The antibody Fv covered a patch of helices and adjoining loops on a DNA-binding protein from Enterobacterales, a surface where hydrophobic side chains lay among charged ones and exposed backbone. All structures and effects described here came from comparing predicted complexes, and none was measured.

Target, possibly a single domain of the protein: MISRKSDWHPADIIAALRKRGTTLAAISRQAGLSSSTLANALSRPWPKGEKIIADFLGVAPSEIWPSRYFHPETGELLERKIRDKTNN

Starting Fv: VH: QVQLVQSGAEVKKPGASVKVSCKAFGYTFDSNFIHWVRQAPGQGLEWVGWIYPLIALTNYAQKFQGRVTMTRDTSISTAYMELSRLRSDDTAVYYCARNLYGKLAMAIWGQGTMVTVSS VL: DIQMTQSPSSVSASVGDRVTIACRASESITKVLNWYQQRPGKAPQLLIYAASSLQSGVPSRFSGSGSGTDFTLTINSLQPEDFATYYCQQDNGWPFTFGGGTKLEIK

Predicted complex (target, then binder):
């Protein structure tokens, strides 16, 4: 049996950030992006945006978006460049 | 393994500023939060704020708004906390601390920096 | 701000004893509570995160429990190295806040 967890609803992500005293728009602006840019991670795969959101929530990105991190048939963890932060 | 090493003790007069450094050793300095926590002599722990080095985002406890500035230099994996307009009740050990992936708990702590404010 | 109230503020105990330390949050928090140990002259060290999860390298004689507003840290069969001050801390929201601490002393 393959366990299938659902991705968090976007509203739950937004509410969780507000409970921690921030918003996607605020984080996005402070990253030097437009206010709406970080919200793109809610609608489509974007490893860096997912990492930022997950860091602020204090959970792994794979907990928020299982569908983006686990193979749908086998449940195996998919390779993503989420832990390597050697960006410059 | 991540290790945090802080700058040495400081003695300051009231009204001055102090800047404490916290150098991280490890691969991902710009990931996770660097927190600053202080402890006055014989007292408990007090959260001052955090910086998120990836995007230099900061959050400060209300008590410190307007007096504290947290910065970082990613090229040398170092976070800084500057506290201005020092008062005698700012005398404390100042710790930097870092959470680990997948949790917000402060798992890695620097050794602490004693800041003494006296006339 | 979420206030964290710890009790007792100090406790005397002997090696081998079982000790329980309580922490109460001023508003409901799920399991976003951490426990730290601070030995004299040392930085705090994480013991328990998410109310009940043991941090790597922490002996199994430490355990945490609770949810909502009421949380406990239990130390079974105290060892000499366990005489320290213990702090709870919530990471539910900013600012993070700590309990006032519980000093565990040798009887």
């Amino acid at each position: 049996m393959i366990s299938r967890k659902s991705d968090w609803h976007p509203a739950d992500i937004i509410a969780a950030l507000r409970k921690r005293g921030t918003t996607l728009a605020a984080i996005s602006r402070q990253a030097g992006l437009s206010s709406s840019t970080l919200a793109n991670a809610l609608s489509r795969p974007w490893p860096k945006g997912e990492k930022i959101i997950a860091d602020f929530l204090g959970v792994a990105p794979s907990e928020i978006w299982p569908s983006r991190y686990f193979h749908p048939e086998t449940g195996e963890l998919l390779e993503r460049k989420i832990r390597d932060k050697t960006n410059n | 393994q991540v290790q945090l090493v802080q700058s040495g003790a400081e003695v300051k007069k009231p009204g001055a500023s102090v800047k404490v450094s916290c150098k991280a050793f490890g691969y991902t300095f710009d990931s996770n939060f660097i927190h600053w926590v202080r402890q006055a002599p014989g007292q408990g722990l007090e959260w001052v704020g955090w910086i998120y080095p990836l995007i230099a985002l900061t959050n400060y406890a209300q008590k410190f708004q307007g007096r504290v500035t947290m910065t970082r230099d990613t090229s040398i994996s170092t976070a800084y906390m500057e506290l201005s307009r020092l008062r005698s009740d700012d005398t404390a050990v100042y710790y930097c601390a870092r959470n680990l992936y997948g949790k917000l708990a402060m798992a890695i702590w620097g050794q602490g920096t004693m800041v003494t404010v006296s006339s | 701000d979420i206030q964290m109230t710890q009790s007792p503020s100090s406790v005397s105990a002997s090696v081998g004893d079982r000790v329980t330390i309580a922490c109460r949050a001023s508003e409901s928090i799920t399991k976003v509570l951490n426990w730290y140990q601070q030995r004299p002259g040392k930085a705090p060290q994480l013991l328990i995160y998410a109310a009940s999860s043991l941090q790597s390298g922490v002996p199994s004689r430490f355990s945490g429990s609770g949810s909502g507003t009421d949380f406990t840290l239990t130390i079974n069969s105290l060892q000499p190295e366990d005489f320290a001050t213990y702090y709870c801390q919530q990471d539910n929201g900013w600012p993070f806040t700590f309990g006032g601490g519980t000093k565990l002393e040798i009887k």

Numbering is sequential along each chain. Binder residues are marked VH or VL, and unmarked residues belong to the target. Each mutant was built on and compared with the reference, the best design up to that point.

VH Y52H + VL W94V altered CDR-H2 and CDR-L3. VH Tyr52 had lain against Ile52, Asp55 and Phe56 and hydrogen-bonded to Asp55, while VL Trp94 had only grazed Arg20 and Gly21. Predicted affinity increased greatly, and the mutant became the reference. In a shifted pose, VH His52 kept the Asp55 bond and the Phe56 contact, VL Val94 met Arg20 and formed a backbone-to-backbone hydrogen bond with Lys19, and VH Ile55 engaged Gln30. The smaller valine may have let CDR-L3 settle closer, although the two mutations were not separated.

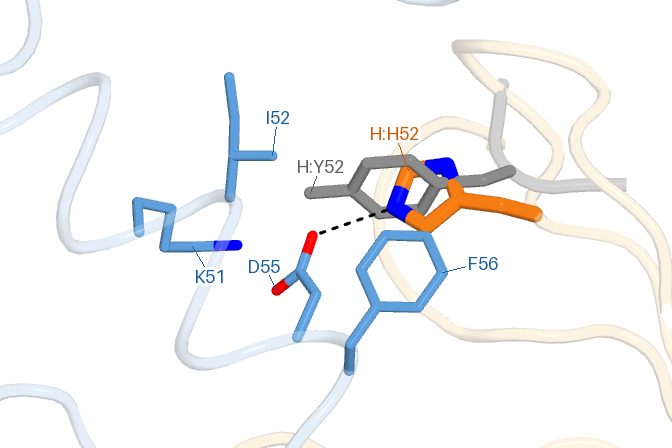
VH Y52H beside Ile52, Asp55 and Phe56, with the old side chain in gray, the new one in orange and target residues in blue. Dashes in these pictures mark polar contacts in a single prediction; the text goes by what most predictions agree on, which may be fewer bonds.

In VH K103R + VL V32R, the CDR-H3 lysine had shared a backbone hydrogen bond with Gly58, and the CDR-L1 valine had lacked a steady partner. The calculation favored the pair, which was carried forward. VL Arg32 hydrogen-bonded to the Leu57 backbone, whereas VH Arg103 made only marginal contact and VH Tyr101 lost Ala60 and Pro61. The new bond may have outweighed both these losses and the nearby like charge of Arg20.

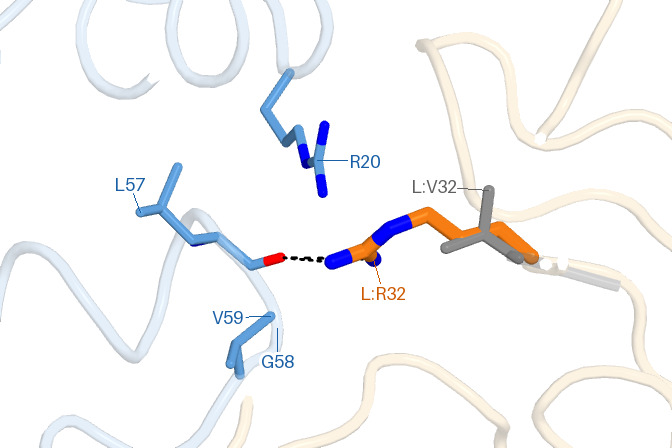
VL V32R with Arg20, Leu57, Gly58 and Val59.

VH H52K + VH Y101M replaced the histidine that bonded to Asp55 and touched Phe56, along with a tyrosine that now had no stable contact. Predicted affinity decreased sharply. The complex could not be modelled reliably, so contacts offered no explanation. A flexible lysine may be a poor substitute for a ring here, despite a charge complementary to Asp55.

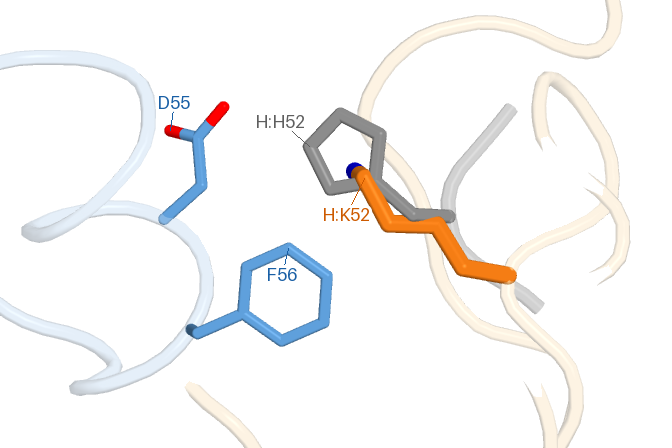
VH H52K with Asp55 and Phe56.

VH H52R + VH G102M changed the same histidine and the CDR-H3 glycine whose backbone bonded to that of Val59. This mutant was strongly disfavored by the calculation. Again no dependable binding mode emerged, consistent with long cationic side chains fitting badly at VH position 52, though the methionine may have contributed.

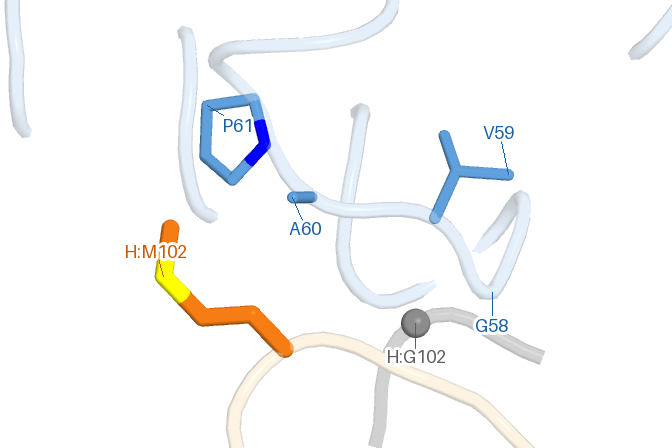
VH G102M with Gly58, Val59, Ala60 and Pro61.

VH S31Y + VL N92W put aromatic rings in place of a CDR-H1 serine that skimmed Lys51 and Asp55 and a CDR-L3 asparagine with a backbone hydrogen bond to Arg20. The pair was expected to reduce affinity. VH Tyr31 rested on Lys51, VL Trp92 preserved the Arg20 bond, and VL Glu27 gained a salt bridge to Lys19. These added contacts did not account for the decline.

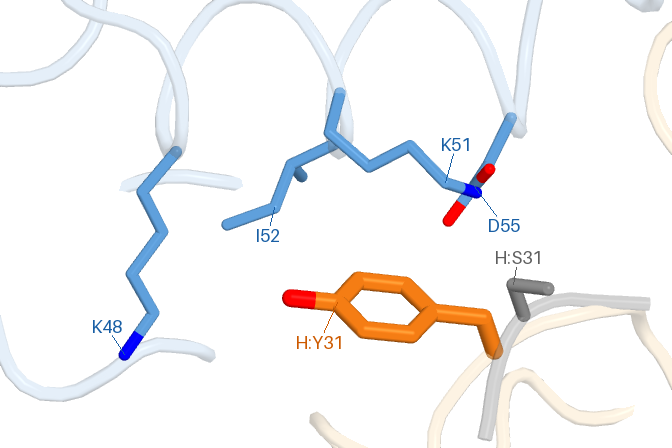
VH S31Y with Lys48, Lys51, Ile52 and Asp55.

VH F33N + VH I55L involved two hydrophobic residues. VH Phe33 in CDR-H1 had covered Asp55 and Phe56, and VH Ile55 in CDR-H2 had contacted Ile27, Gln30, Ala31 and Phe56, with a backbone hydrogen bond to Gln30. A large decrease in predicted affinity followed. VH Asn33 scarcely reached Asp55, and VH Leu55 gave up Ile27 and the Gln30 bond. Poorer burial of the nonpolar surface around Phe56 and Ile27 was a likely cause.

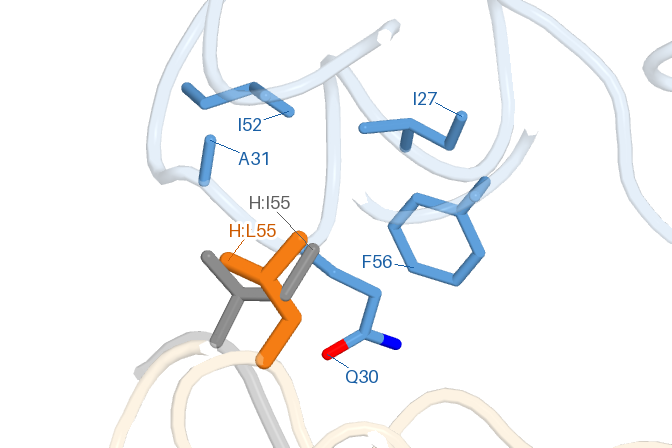
VH I55L with Ile27, Gln30, Ala31 and Phe56.

VH H52Y + VL G93E returned tyrosine to the site where histidine engaged Asp55 and Phe56, and replaced a CDR-L3 glycine that brushed Lys19. Predicted affinity increased, making this the new reference. VH Tyr52 kept the histidine's contacts, and VL Glu93 lay against Lys19, where its opposite charge may have helped. Nearby, VH Leu54 regained Ile52 and VH Ala56 formed a backbone hydrogen bond with Gln30, although VH Ile55 left Phe56. The result suggested that histidine had not been essential to the first mutant's gain.

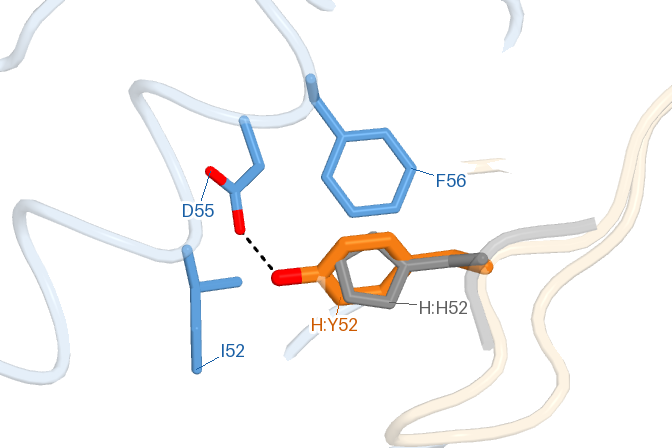
VH H52Y with Ile52, Asp55 and Phe56.

VH S31L + VL D91W exchanged the serine, now hydrogen-bonded to Lys51, and a CDR-L3 aspartate at the fringe of Arg20. The calculation disfavored this combination by a wide margin. VL Trp91 spread over Arg20 and Gly58, but VH Leu31 could not keep the Lys51 bond, and the bonds from VH Ala56 to Gln30 and VL Arg32 to Leu57 disappeared. Added bulk apparently did not repay the lost polar interactions.

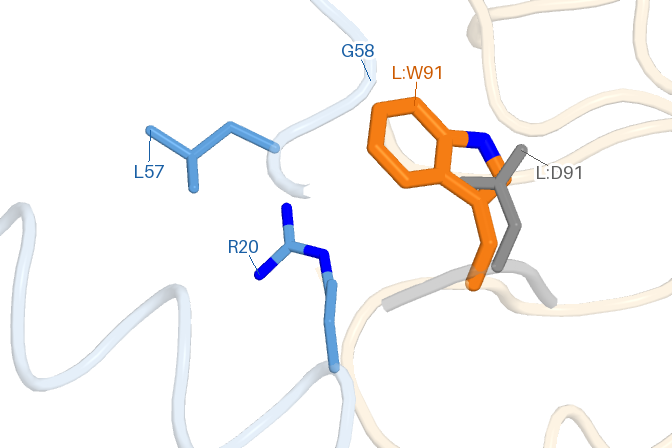
VL D91W with Arg20, Leu57 and Gly58.

VH G102M + VH L104I lay within CDR-H3, where the glycine bonded to the Val59 backbone and the leucine sat against Gly58. Predicted affinity decreased. VH Met102 retained the bond and reached Ala60 and Pro61, and VH Ile104 added Arg20, so the contacts gave no clear reason. The loop may need a conformation that glycine adopts more easily.

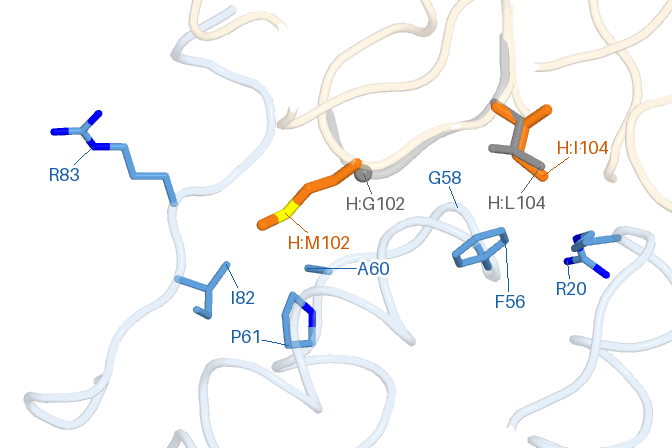
VH G102M + VH L104I with Arg20, Gly58, Ala60 and Pro61.

In VH L57K + VH R103Y, the CDR-H2 leucine had nestled among Ile27, Gln30 and Phe56, while the arginine had hardly met Gly58. The mutant was disfavored by the calculation. VH Tyr103 remained just as peripheral, VH Lys57 traded Ile27 for Ala26, and VH Ile55 also lost Ile27. A charged side chain probably suited this largely nonpolar patch less well than leucine.

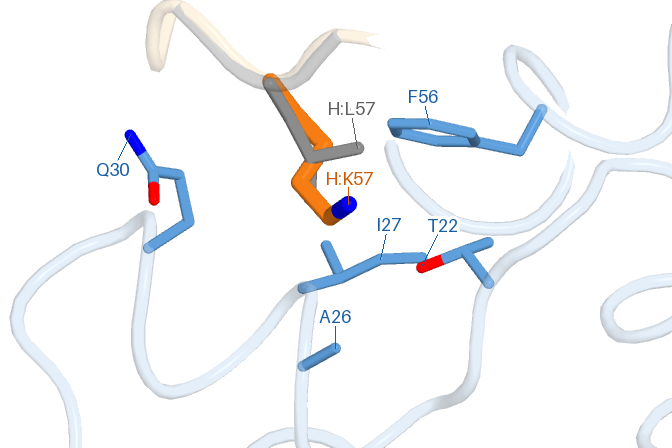
VH L57K with Ala26, Ile27, Gln30 and Phe56.

VH S31I + VH A56I substituted the serine bonded to Lys51 and the CDR-H2 alanine with a backbone bond to Gln30. Together they were expected to reduce affinity substantially. Both isoleucines made only glancing contact, both bonds were lost, and VH Leu54 parted from Ile52. Branched hydrophobic groups seemed ill suited to these small, hydrogen-bonding sites.

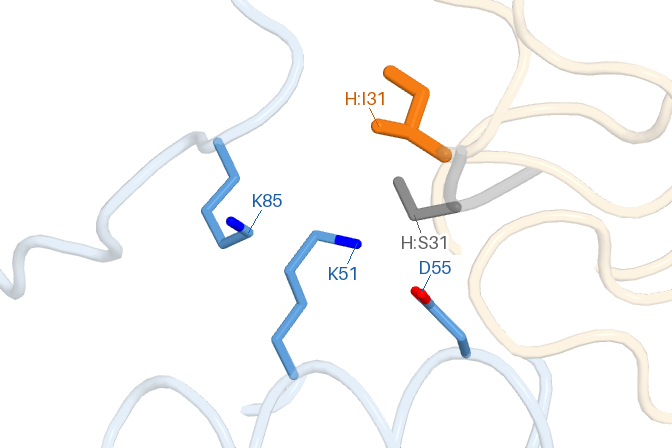
VH S31I with Lys51, Asp55 and Lys85.

VH L57I + VL V94E changed the leucine on Ile27, Gln30 and Phe56 and the valine that touched Arg20 and bonded to the Lys19 backbone. Predicted affinity fell steeply. VL Glu94 formed a salt bridge with Arg20 but lost the Lys19 bond. VH Ile57 kept the leucine's partners, yet VH Ile55 and VH Ala56 lost their bonds to Gln30. The charge pair was probably worth less than the backbone interactions given up.

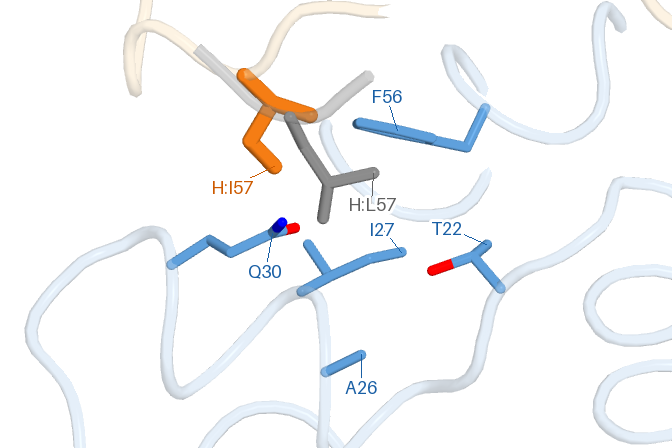
VH L57I with Ile27, Gln30 and Phe56.

VH F33Q + VH Y52L replaced both rings lying over Asp55 and Phe56, including the tyrosine that hydrogen-bonded to Asp55. The calculation heavily disfavored the mutant. No trustworthy placement on the target was obtained, so new contacts could not be read, but the result fitted a need for aromatic cover at one or both positions.

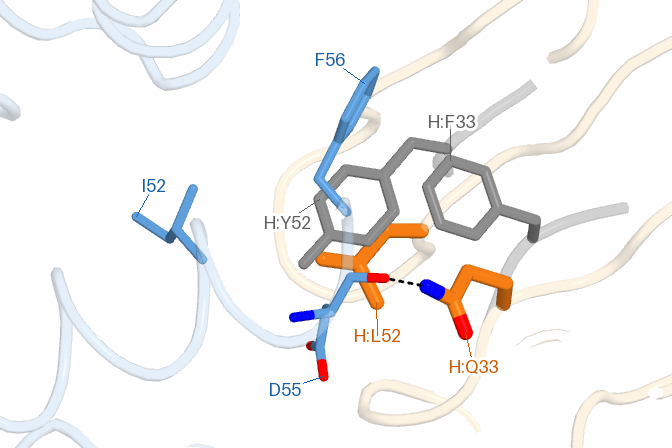
VH F33Q + VH Y52L with Ile52, Asp55 and Phe56.

VH G102A + VL D91K added a methyl group to the glycine paired with Val59 and reversed the charge of the aspartate bordering Arg20. Predicted affinity decreased greatly. VH Ala102 touched Val59 without the backbone bond, VL Lys91 stayed at the edge of Arg20, and the bonds from VH Ala56 and VL Arg32 were lost. Those last losses had also accompanied VL D91W, hinting that the aspartate helped to position its surroundings.

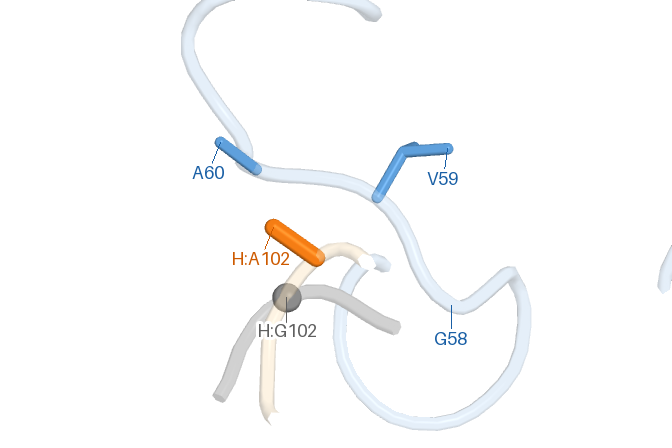
VH G102A with Gly58, Val59 and Ala60.

VH L57F + VL N92Y introduced rings at the leucine contacting Ile27, Gln30 and Phe56 and at the asparagine with a backbone bond to Arg20. Predicted affinity was essentially unchanged, and the reference was retained. VH Phe57 exchanged Ile27 for Thr22, VL Tyr92 kept the bond and reached Lys19, and VL Glu93 formed a salt bridge with Lys19. These gains may have been offset as VH Phe33 lost Asp55 and VH Ile55 lost Ile27.

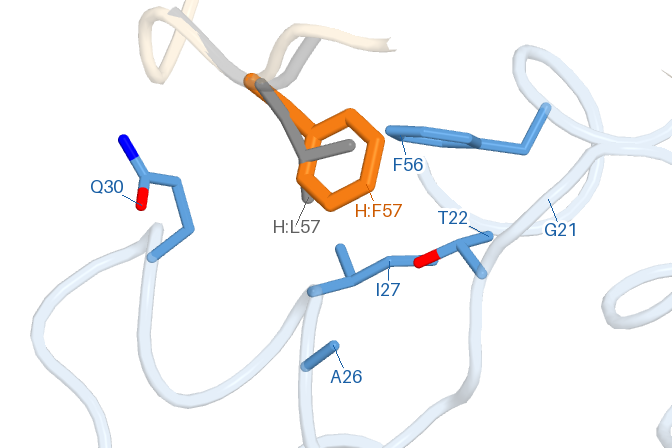
VH L57F with Thr22, Ile27, Gln30 and Phe56.

The best design overall differed from the start by VH K103R + VL V32R + VL G93E + VL W94V. Its interface was modelled with confidence, and its predicted affinity was far higher than that of the starting Fv.

Final Fv: VH: QVQLVQSGAEVKKPGASVKVSCKAFGYTFDSNFIHWVRQAPGQGLEWVGWIYPLIALTNYAQKFQGRVTMTRDTSISTAYMELSRLRSDDTAVYYCARNLYGRLAMAIWGQGTMVTVSS VL: DIQMTQSPSSVSASVGDRVTIACRASESITKRLNWYQQRPGKAPQLLIYAASSLQSGVPSRFSGSGSGTDFTLTINSLQPEDFATYYCQQDNEVPFTFGGGTKLEIK

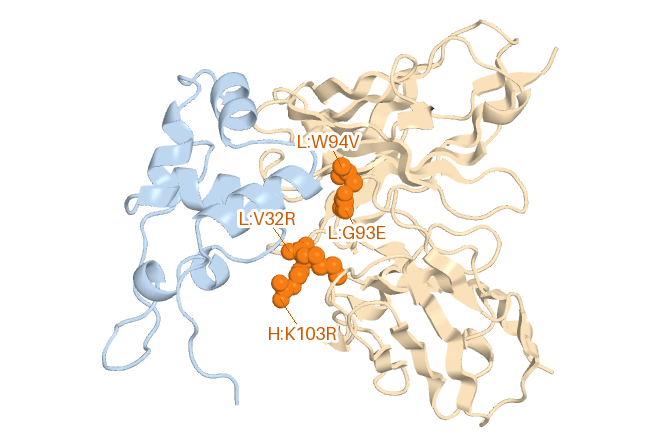
The whole final complex, with the target in pale blue, the binder in pale orange and the side chains that differ from the start as orange spheres.

Because mutations came in pairs, preferences at single positions remained inferences. The predictions favored aromatic cover of Asp55 and Phe56 by VH Phe33 and by a hydrogen-bonding ring, tyrosine or histidine, at VH position 52. Around Ile27 and Gln30 they favored hydrophobic side chains, with isoleucine at VH position 55 and leucine or phenylalanine at VH position 57. Small residues were preferred at VH Ser31, VH Ala56 and VH Gly102, which hydrogen-bonded to Lys51, Gln30 and Val59, respectively. In the light chain, the favored set was VL Arg32 reaching the Leu57 backbone, VL Glu93 beside Lys19 and a compact VL Val94 against Lys19 and Arg20, with VL Asp91 left in place. The calculations argued against long cationic residues at VH positions 52 and 57, removal of the central rings, bulk at the small sites, and extra contacts or salt bridges gained at the expense of backbone hydrogen bonds.